# Substitutions at an antibody's interface with a putative acyltransferase

The target is a putative acyltransferase from the Terrabacteria group. The site combines a helix bearing aromatic, polar and charged side chains with neighboring strands, a loop and part of another helix. All structures and binding changes here are computational predictions, unconfirmed by measurement.

Target sequence: MMIRPARVEDIPKMCNLMFQLTQHEISHRDMENRLNFVNESPFDFLYVCEEKSNIVGVLGFRIRENIEEVSKYGEISVIVVDLENRGKGIGRYLMNYAEQLAKEHGCVGTWLVSGFGREEEAHKFYKQLGYEITGYRFVKRN

Starting antibody Fv: VH: QITLKESGPTLVKPTQTLTLTCTVSGFSLTDYGVNWIRQPPGKALEWLGVILQKGTKNYNAAFMSRLTITKDNSKNQVVLTMNNMDPVDTATYYCARAEGAIALTPIAYWGQGTLVTVSS VL: DIQMTQSPSSLSASVGDRVTITCKASQDINNNLAWYQQKPGKAPKLLIYDASSRYTGVPDRFSGSGYGTDFTFTISSLQPEDIATYFCQQYYNLPLTFGQGTKLEIK

Predicted complex (target, then binder):
């Protein structure tokens, strides 16, 4: 089981995993554009977890510089484990990788936003990893 | 196949600047960082620093004042510059890549190393 | 910085012997420890990672154990080709740091 940077060859499976996460389809072309964006960004990272040539998870990560204090955080912008590979510790493996990535970039910690749709399961997972709920996200659509 | 190869001068005079180039193959510098590590004759390995895939640099504080690591992604080259060389800096210099894309993973791929001797 | 202290500094053993090398970290590093073999004039070769996992292509006679601060590397039955210096290395924090090495010789 290995975490590595996402490649063009991973796009079909990444699209499938994003559908599992969001229930919305993303075209291969749109996913390639996102991969190109990540490759050009100094602050964005996209990884896959591979097991015997099978992509079993995706991790998106972003470095967030704070304005209100002299610090930065690592944002886990995407995390998804393939439903057929759940219960193998892949989620914990991805979280640990993100936390180490944050540490080596001088981040004071990691954070993420967890939606309301799967609150009990996701919140239990993150709390067991030592995460705390510290605030609310407010959204206004245009 | 993943390879790294160090090139540059093998003899440097005290006070001069050392410049070493690491040429990589089999992976992209936009995906993986490259470490510089040295080994004085008969002594332990010393980590000098790393340049990460997005260009973030982390230097060992003991060398930070005279160490610069840069890269050119399109040329597959990582460059070590070390100022004010002293005879105690005589060592074999390696460039190396970790197994994973982050520096905090085991170092699986090493160059052959180049011995740099610092003497009058 | 995390200091890595190996013991012993040198070791002489016979073919077929069980060889044990220890490594101590100056602080808790969880399992973020690797073992390397280095033959004269060669770059280090990764043998063990995450304290106990063998790297690809590494013979079964090489093993590791430990967690926290105390780690052990074992060669279960020493072979002539195992003459080398062995290093531990932590990757819990930067700077990456190495043990001073154990020089292994065959009697």
């Amino acid at each position: 089981m290995m975490i590595r940077p996402a490649r063009v060859e991973d796009i079909p499976k990444m699209c499938n995993l994003m559908f599992q996460l969001t229930q919305h389809e993303i075209s291969h072309r749109d996913m390639e554009n996102r991969l190109n964006f990540v490759n050009e960004s100094p602050f964005d990272f996209l990884y896959v977890c591979e097991e015997k040539s099978n992509i079993v998870g995706v991790l998106g990560f972003r470095i967030r510089e704070n304005i209100e204090e002299v610090s930065k955080y690592g944002e886990i912008s995407v995390i998804v484990v393939d439903l057929e590979n759940r219960g193998k510790g892949i989620g914990r493996y991805l979280m640990n990788y993100a936390e180490q990535l944050a540490k080596e970039h001088g981040c004071v910690g990691t954070w993420l936003v967890s939606g309301f749709g799967r609150e009990e399961e996701a919140h239990k997972f993150y709390k067991q990893l030592g995460y705390e709920i510290t605030g609310y996200r407010f959204v206004k659509r245009n | 196949q993943i390879t790294l190869k160090e090139s540059g001068p093998t003899l440097v005079k005290p006070t001069q600047t050392l410049t070493l180039t690491c040429t990589v193959s089999g992976f992209s510098l936009t995906d993986y960082g490259v470490n510089w590590i040295r080994q004085p004759p008969g002594k332990a390995l010393e980590w000098l620093g790393v340049i990460l895939q997005k260009g973030t640099k982390n230097y060992n504080a003991a060398f930070m004042s005279r160490l610069t690591i840069t890269k050119d992604n399109s040329k597959n080259q990582v460059v070590l510059t070390m100022n004010n060389m002293d005879p105690v800096d005589t060592a074999t210099y390696y460039c190396a890549r970790a197994e994973g894309a982050i520096a905090l993973t085991p170092i699986a791929y090493w160059g052959q190393g180049t011995l740099v001797t610092v003497s009058s | 910085d995390i200091q890595m202290t190996q013991s012993p500094s040198s070791l002489s053993a016979s073919v077929g012997d069980r060889v044990t090398i220890t490594c101590k970290a100056s602080q808790d590093i969880n399992n973020n420890l690797a073992w390397y073999q280095q033959k004269p004039g060669k770059a280090p070769k990764l043998l063990i990672y995450d304290a106990s996992s063998r790297y690809t292509g590494v013979p079964d006679r090489f093993s590791g154990s430990g967690y926290g601060t105390d780690f052990t590397f074992t060669i279960s039955s020493l072979q002539p080709e195992d003459i080398a210096t062995y290093f531990c290395q932590q990757y819990y924090n930067l700077p990456l740091t190495f043990g001073q090495g154990t020089k292994l010789e065959i009697k």

HC and LC mark the antibody's heavy and light chains, each numbered sequentially; residues without either label belong to the target. Each trial modifies the template, the best design so far.

## Trial 1: HC Y32N/L52D and LC L94W

HC Y32N/L52D with LC L94W is predicted to weaken binding greatly. In the template, HC Tyr32 in CDR-H1 rests on Pro5, HC Leu52 in CDR-H2 lies against Glu104 and His105, and LC Leu94 in CDR-L3 grazes Glu104. The variant cannot be placed reliably, so its contacts are unknown. Aspartate might repel Glu104, but any of the substitutions could be responsible.

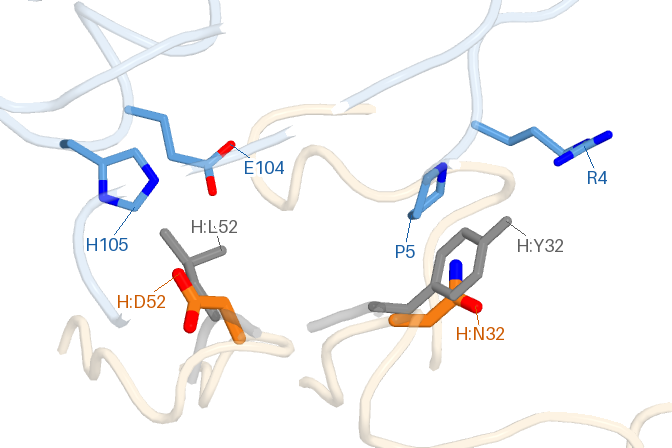
HC L52D and Y32N near Arg4, Pro5, Glu104 and His105, with old side chains gray, new ones orange and target residues blue. Throughout, dashed lines are the polar contacts of just the one model drawn; the discussion ignores those that don't recur across predictions.

## Trial 2: HC G100L

HC G100L gives a better predicted binder and becomes the template. This CDR-H3 glycine hardly reaches Tyr97, whereas leucine settles against both Tyr97 and Met2. Covering these hydrophobic side chains probably outweighs the lost contact between HC Ala101 and Tyr47.

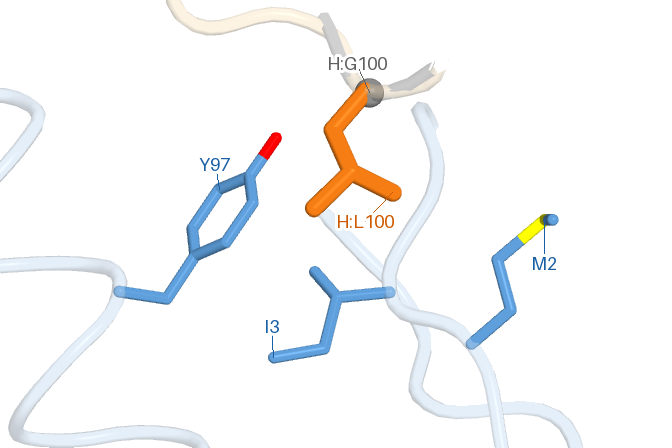
HC G100L beside target Met2, Ile3 and Tyr97.

## Trial 3: HC L100M

HC L100M is predicted to strengthen binding and is carried forward. Methionine keeps the contacts with Met2 and Tyr97 and adds Ile3, although the HC Ala101 backbone loses its hydrogen bond to Tyr97. A longer, unbranched side chain may follow this nonpolar surface more easily.

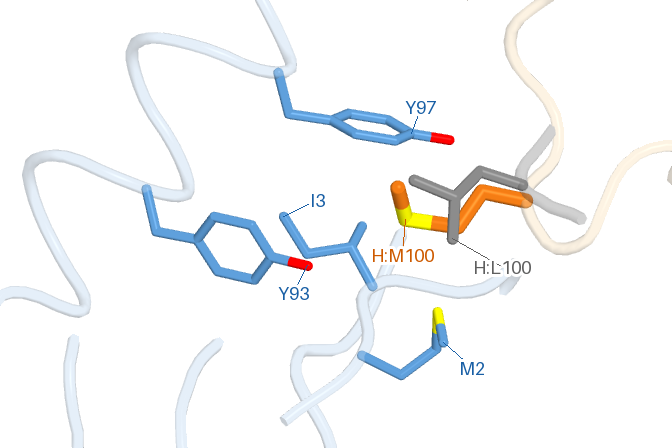
HC L100M with target Met2, Ile3, Tyr93 and Tyr97.

## Trial 4: HC T56S

HC T56S leaves predicted binding about the same, so threonine stays. This CDR-H2 residue leans on His105, which serine, a methyl group smaller, only brushes. That contact seems to contribute little.

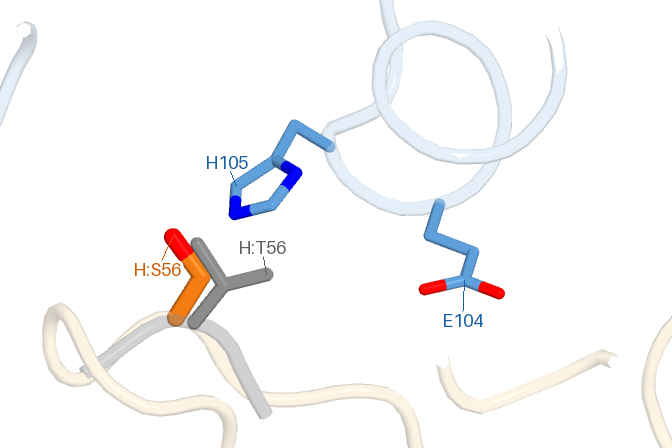
HC T56S near target Glu104 and His105.

## Trial 5: LC N32Y/Y92D

LC N32Y/Y92D is computed to be favorable and enters the template. In CDR-L1, an asparagine with no lasting contact gives way to a tyrosine lying against Gln100. In CDR-L3, LC Tyr92 only skims Lys103 in the template, while aspartate forms a salt bridge and a backbone hydrogen bond with it.

Nearby, the LC Tyr91 backbone gains a hydrogen bond to Gln100, and LC Leu94 meets Glu104. HC Tyr32 loses Pro5, and LC Asn93 loses its bond to Lys103. Charge pairing and the added ring are both plausible benefits, but the trial cannot separate them.

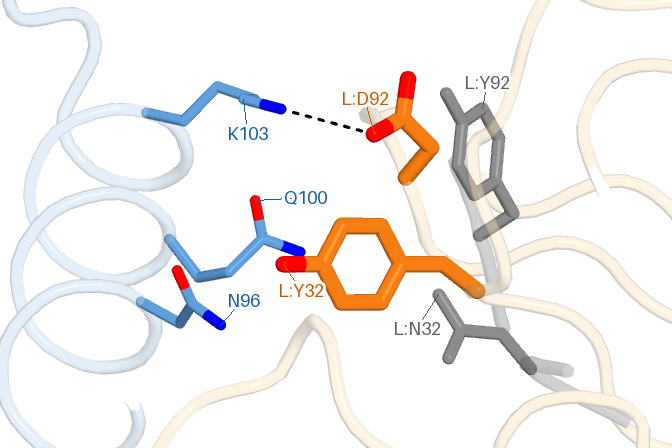
LC N32Y/Y92D with target Asn96, Gln100 and Lys103.

## Trial 6: HC M100L and LC L94F

Combining HC M100L with LC L94F yields a poorer predicted binder, which is set aside. The HC leucine gives up Ile3, while the LC phenylalanine retains contact with Glu104. Gln100 also loses its contacts with HC Leu104, LC Tyr32 and LC Tyr91, suggesting a looser fit along the helix.

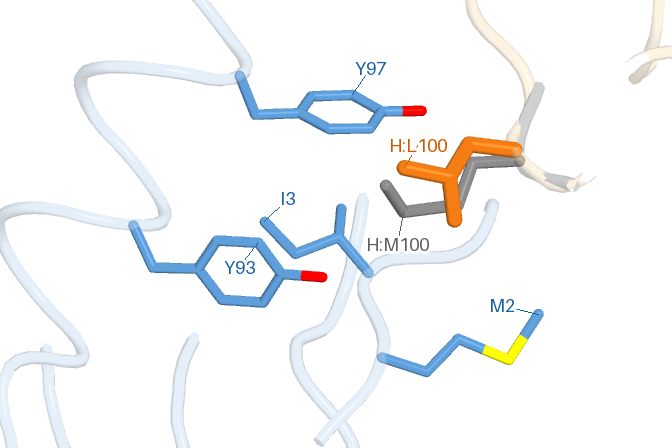
HC M100L beside target Met2, Ile3, Tyr93 and Tyr97.

## Trial 7: LC L94F

LC L94F alone is predicted to destabilize the complex, and the template stands. Either side chain touches Glu104, but with phenylalanine, HC Met100 loses Met2 and HC Leu104 loses Gln100. In this background, the larger ring may shift how CDR-H3 sits.

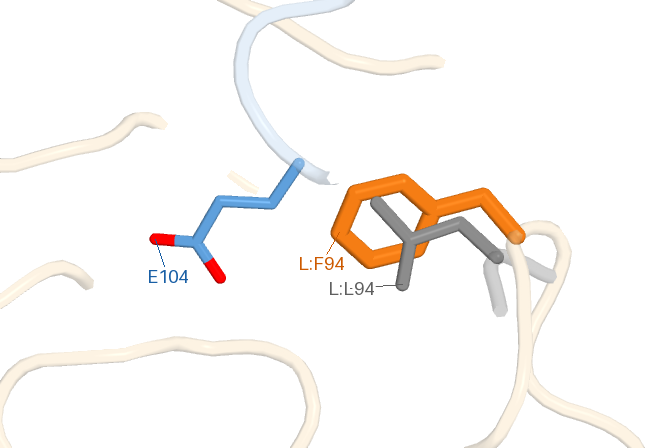
LC L94F next to target Glu104.

## Trial 8: HC P106G

HC P106G is computed to be roughly neutral and is not kept. Neither residue at this CDR-H3 position makes a lasting target contact. HC Tyr32 regains Pro5 and the HC Leu104 backbone bonds to Gln100, but the cost of ordering a more flexible loop may offset those gains.

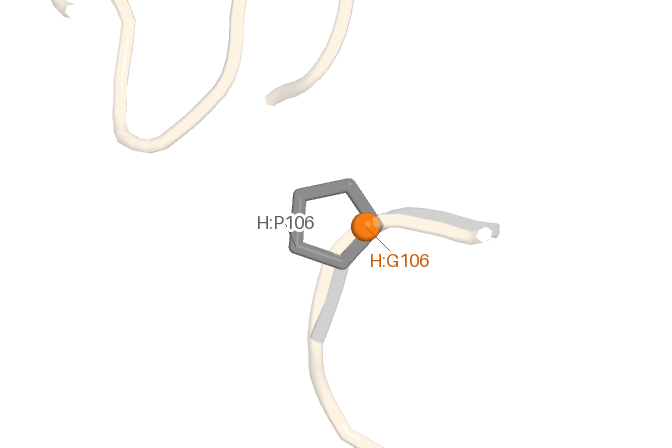
HC P106G, with no target residue close enough to draw.

## Trial 9: HC Q53S/P106G and LC L94F

With HC Q53S/P106G and LC L94F, the antibody is predicted to bind more tightly, and all three join the template. HC Gln53 in CDR-H2 lies on Phe45 and hydrogen-bonds to Tyr47; serine merely grazes Phe45. LC Phe94 keeps the Glu104 contact, HC Gly106 stays off the target, and the Pro5 and Gln100 gains of trial 8 recur.

Alone, LC L94F is computed to be unfavorable and HC P106G neutral, and HC Q53S is untested. The smaller serine may help by itself or let the others settle differently; the contacts do not say which.

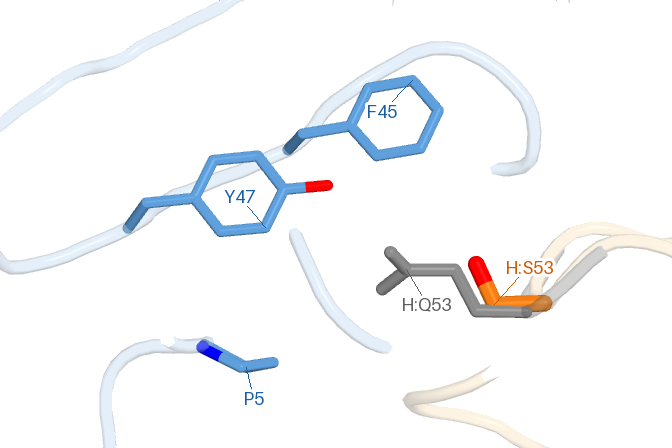
HC Q53S with target Pro5, Phe45 and Tyr47.

## Trial 10: HC A103R/L104V

HC A103R/L104V, in CDR-H3, is computed to be strongly unfavorable and is dropped. Arginine trades alanine's backbone hydrogen bond to Glu104 for a salt bridge, but brings positive charge close to Lys103. Valine touches Tyr97 and Gln100, lacking leucine's contacts with Lys103 and Glu104 and its backbone bonds to Gln100 and Glu104. Gln100 also exchanges its bond with LC Tyr91 for one with LC Tyr32. Repulsion and lost backbone anchoring could both contribute.

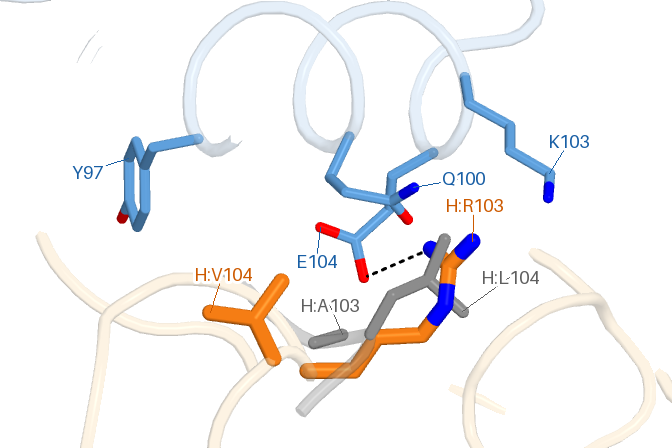
HC A103R/L104V near target Tyr97, Gln100, Lys103 and Glu104, with the old binder laid onto the new pose.

## Trial 11: HC T56H/N58Y/I102Y

The HC T56H/N58Y/I102Y variant is predicted to bind far more weakly, leaving the template unchanged. In CDR-H2, histidine loses threonine's contact with His105, while HC Tyr58 preserves the hydrogen bond to the Glu104 backbone. In CDR-H3, HC Tyr102 touches Tyr97, Gln100, Leu101 and Glu104, as isoleucine does. HC Ala101 regains Tyr47 and Tyr97, but HC Leu104 and LC Tyr91 release Gln100, perhaps because added bulk displaces the loops.

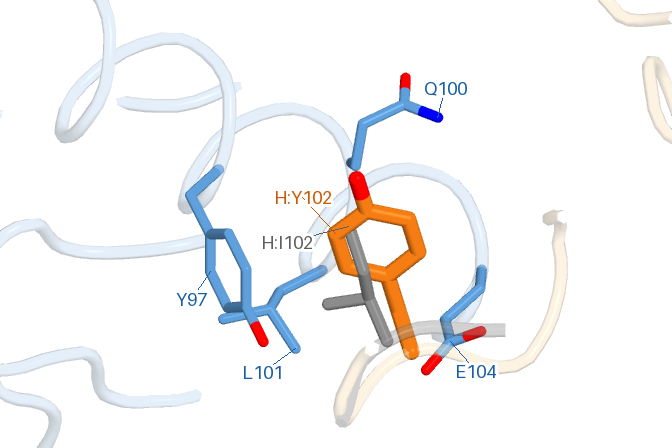
HC I102Y against target Tyr97, Gln100, Leu101 and Glu104.

## Trial 12: HC S53N/I102N and LC Y32N

HC S53N/I102N plus LC Y32N makes a much poorer predicted binder and is discarded. HC Asn53 gains a hydrogen bond to Tyr47, and HC Asn102 bonds to Tyr97 and Gln100 but loses isoleucine's contacts with Leu101 and Glu104. LC Asn32 scarcely reaches Gln100, which also loses its bonds to HC Leu104 and LC Tyr91. The new polar contacts apparently cannot replace the lost packing and backbone bonds.

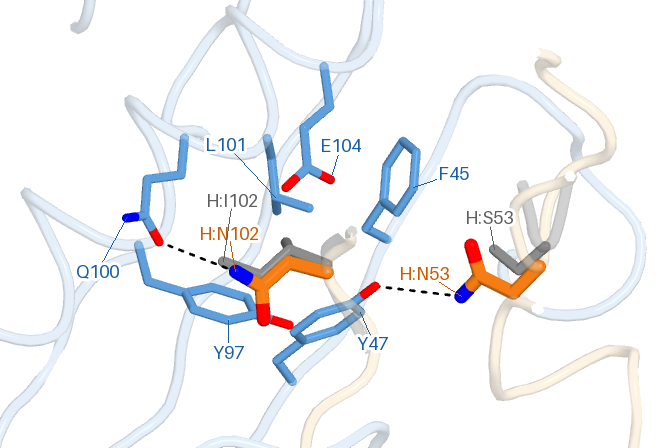
HC S53N/I102N with target Phe45, Tyr47, Tyr97, Gln100, Leu101 and Glu104.

## Trial 13: HC M100L

HC M100L makes little difference to predicted binding, so methionine remains. In the current template it rests only on Tyr97, while leucine also reaches Met2. Methionine's earlier advantage seems to depend on context, perhaps on reaching Ile3.

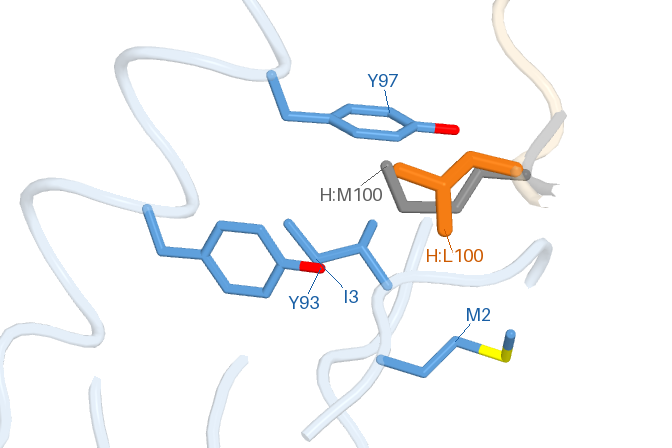
HC M100L near target Met2, Ile3, Tyr93 and Tyr97.

## Trial 14: HC L104W

HC L104W is predicted to destabilize the complex severely and is not adopted. Tryptophan still touches Lys103 and Glu104, but loses leucine's packing against Gln100 and its backbone bonds to Gln100 and Glu104. LC Tyr91 releases Gln100 and HC Thr56 leaves His105. New CDR-H3 contacts with Tyr47 and Tyr97 do not compensate. The indole is probably too large to let the backbone sit against the helix.

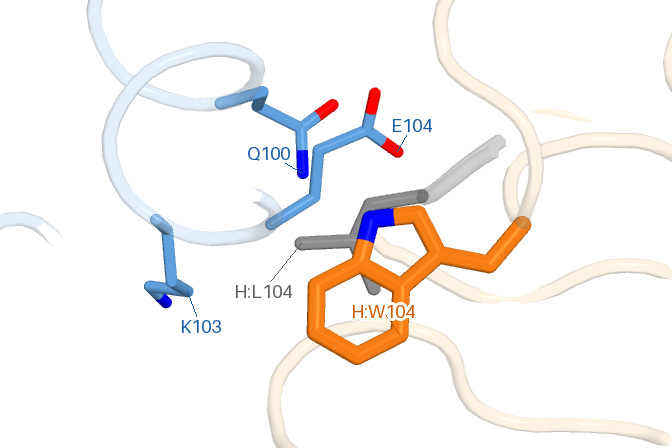
HC L104W beside target Gln100, Lys103 and Glu104.

## Trial 15: HC K54G/A101V/A103Y

HC K54G/A101V/A103Y is predicted to weaken binding sharply, so the template holds. HC Lys54 in CDR-H2 hydrogen-bonds to the backbones of Val38, Ser41 and Asp44 and lies along Ser41, Pro42 and Phe45. HC Ala101 touches Pro5, and the HC Ala103 backbone bonds to Glu104. No dependable model of the variant complex emerges, leaving both the missing lysine and crowding at the alanine positions as possible causes.

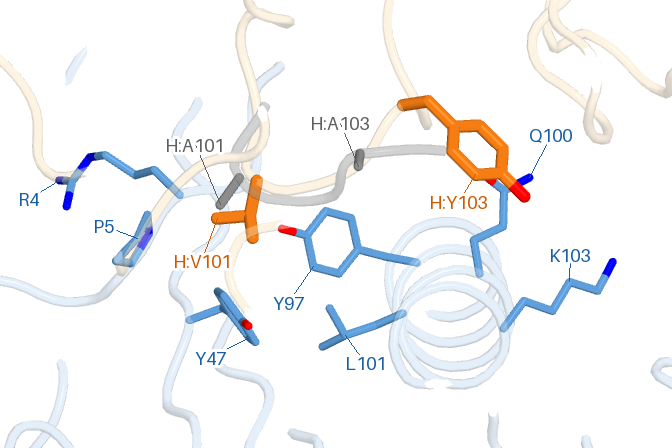
HC A101V/A103Y among target Arg4, Pro5, Tyr47, Tyr97, Gln100, Leu101 and Lys103.

## Trial 16: HC S53I/I102L and LC Y91M

Together, HC S53I/I102L and LC Y91M are computed to be highly unfavorable, and none is kept. HC Ile53 meets Phe45 more fully than serine, and HC Leu102 keeps isoleucine's partners. In CDR-L3, however, LC Met91 lacks tyrosine's backbone bond to Gln100. HC Leu104 also loses Gln100, and HC Tyr32 loses Pro5. Altered side-chain shapes may move the loops, though no single substitution can be blamed.

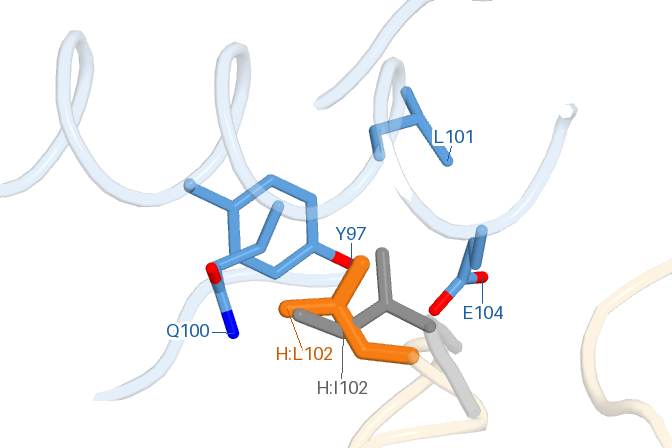
HC I102L with target Tyr97, Gln100, Leu101 and Glu104.

## Trial 17: HC A98S

Predicted binding is essentially unchanged by HC A98S, and alanine is retained. Neither residue at the base of CDR-H3 engages the target steadily, which may explain why the added hydroxyl matters little.

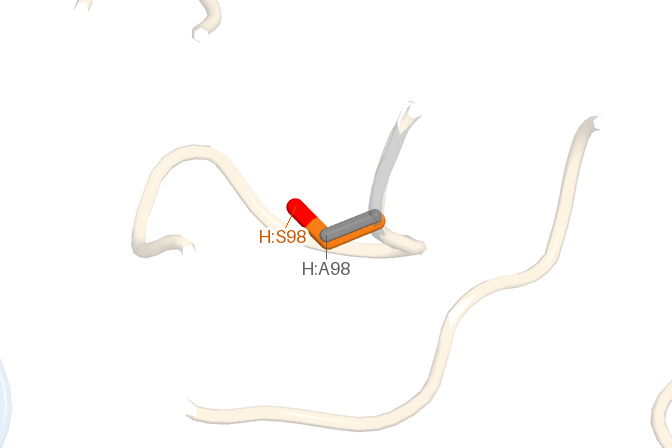
HC A98S, with no target residue near enough to show.

## What the target wants from a binder

The best design carries HC Q53S/G100M/P106G and LC N32Y/Y92D/L94F. It is predicted to bind far more tightly than the starting antibody, with a confidently modelled interface.

Final sequence: VH: QITLKESGPTLVKPTQTLTLTCTVSGFSLTDYGVNWIRQPPGKALEWLGVILSKGTKNYNAAFMSRLTITKDNSKNQVVLTMNNMDPVDTATYYCARAEMAIALTGIAYWGQGTLVTVSS VL: DIQMTQSPSSLSASVGDRVTITCKASQDINNYLAWYQQKPGKAPKLLIYDASSRYTGVPDRFSGSGYGTDFTFTISSLQPEDIATYFCQQYDNFPLTFGQGTKLEIK

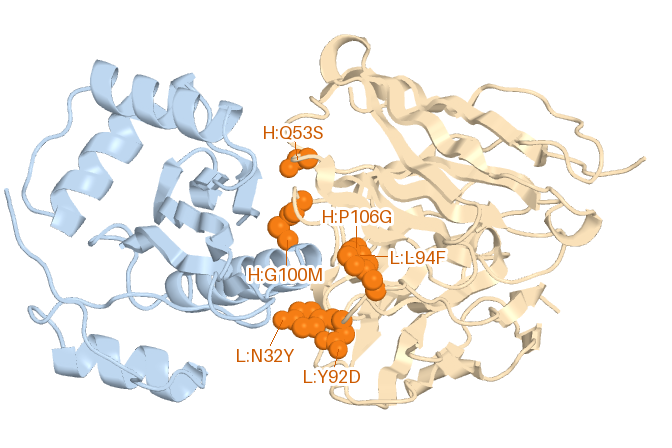
The final complex, with the target pale blue, the binder pale orange and side chains that differ from the start as orange spheres.

The predictions favor a close fit to the helix from Tyr97 to His105. Aliphatic HC Ile102 and HC Leu104 supply the central packing, while the backbones of HC Ala103, HC Leu104 and LC Tyr91 hold Glu104 and Gln100. Every variant seen to lose the LC Tyr91 bond to Gln100 is a poorer predicted binder.

Around this core, the models favor methionine or leucine at HC position 100 and the pairing of aromatic LC Tyr32 beside Gln100 with acidic LC Asp92 beside Lys103. They also retain hydrophobic HC Leu52 against the helix and the long, basic HC Lys54 against the target backbone, though neither is tested alone. HC Ser53, HC Gly106 and LC Phe94 are supported only as a set.

The predictions argue against tryptophan at HC position 104. Less directly, the combined substitutions caution against like charges near Lys103 or Glu104, and against bulky or polar replacements at HC positions 101 to 103.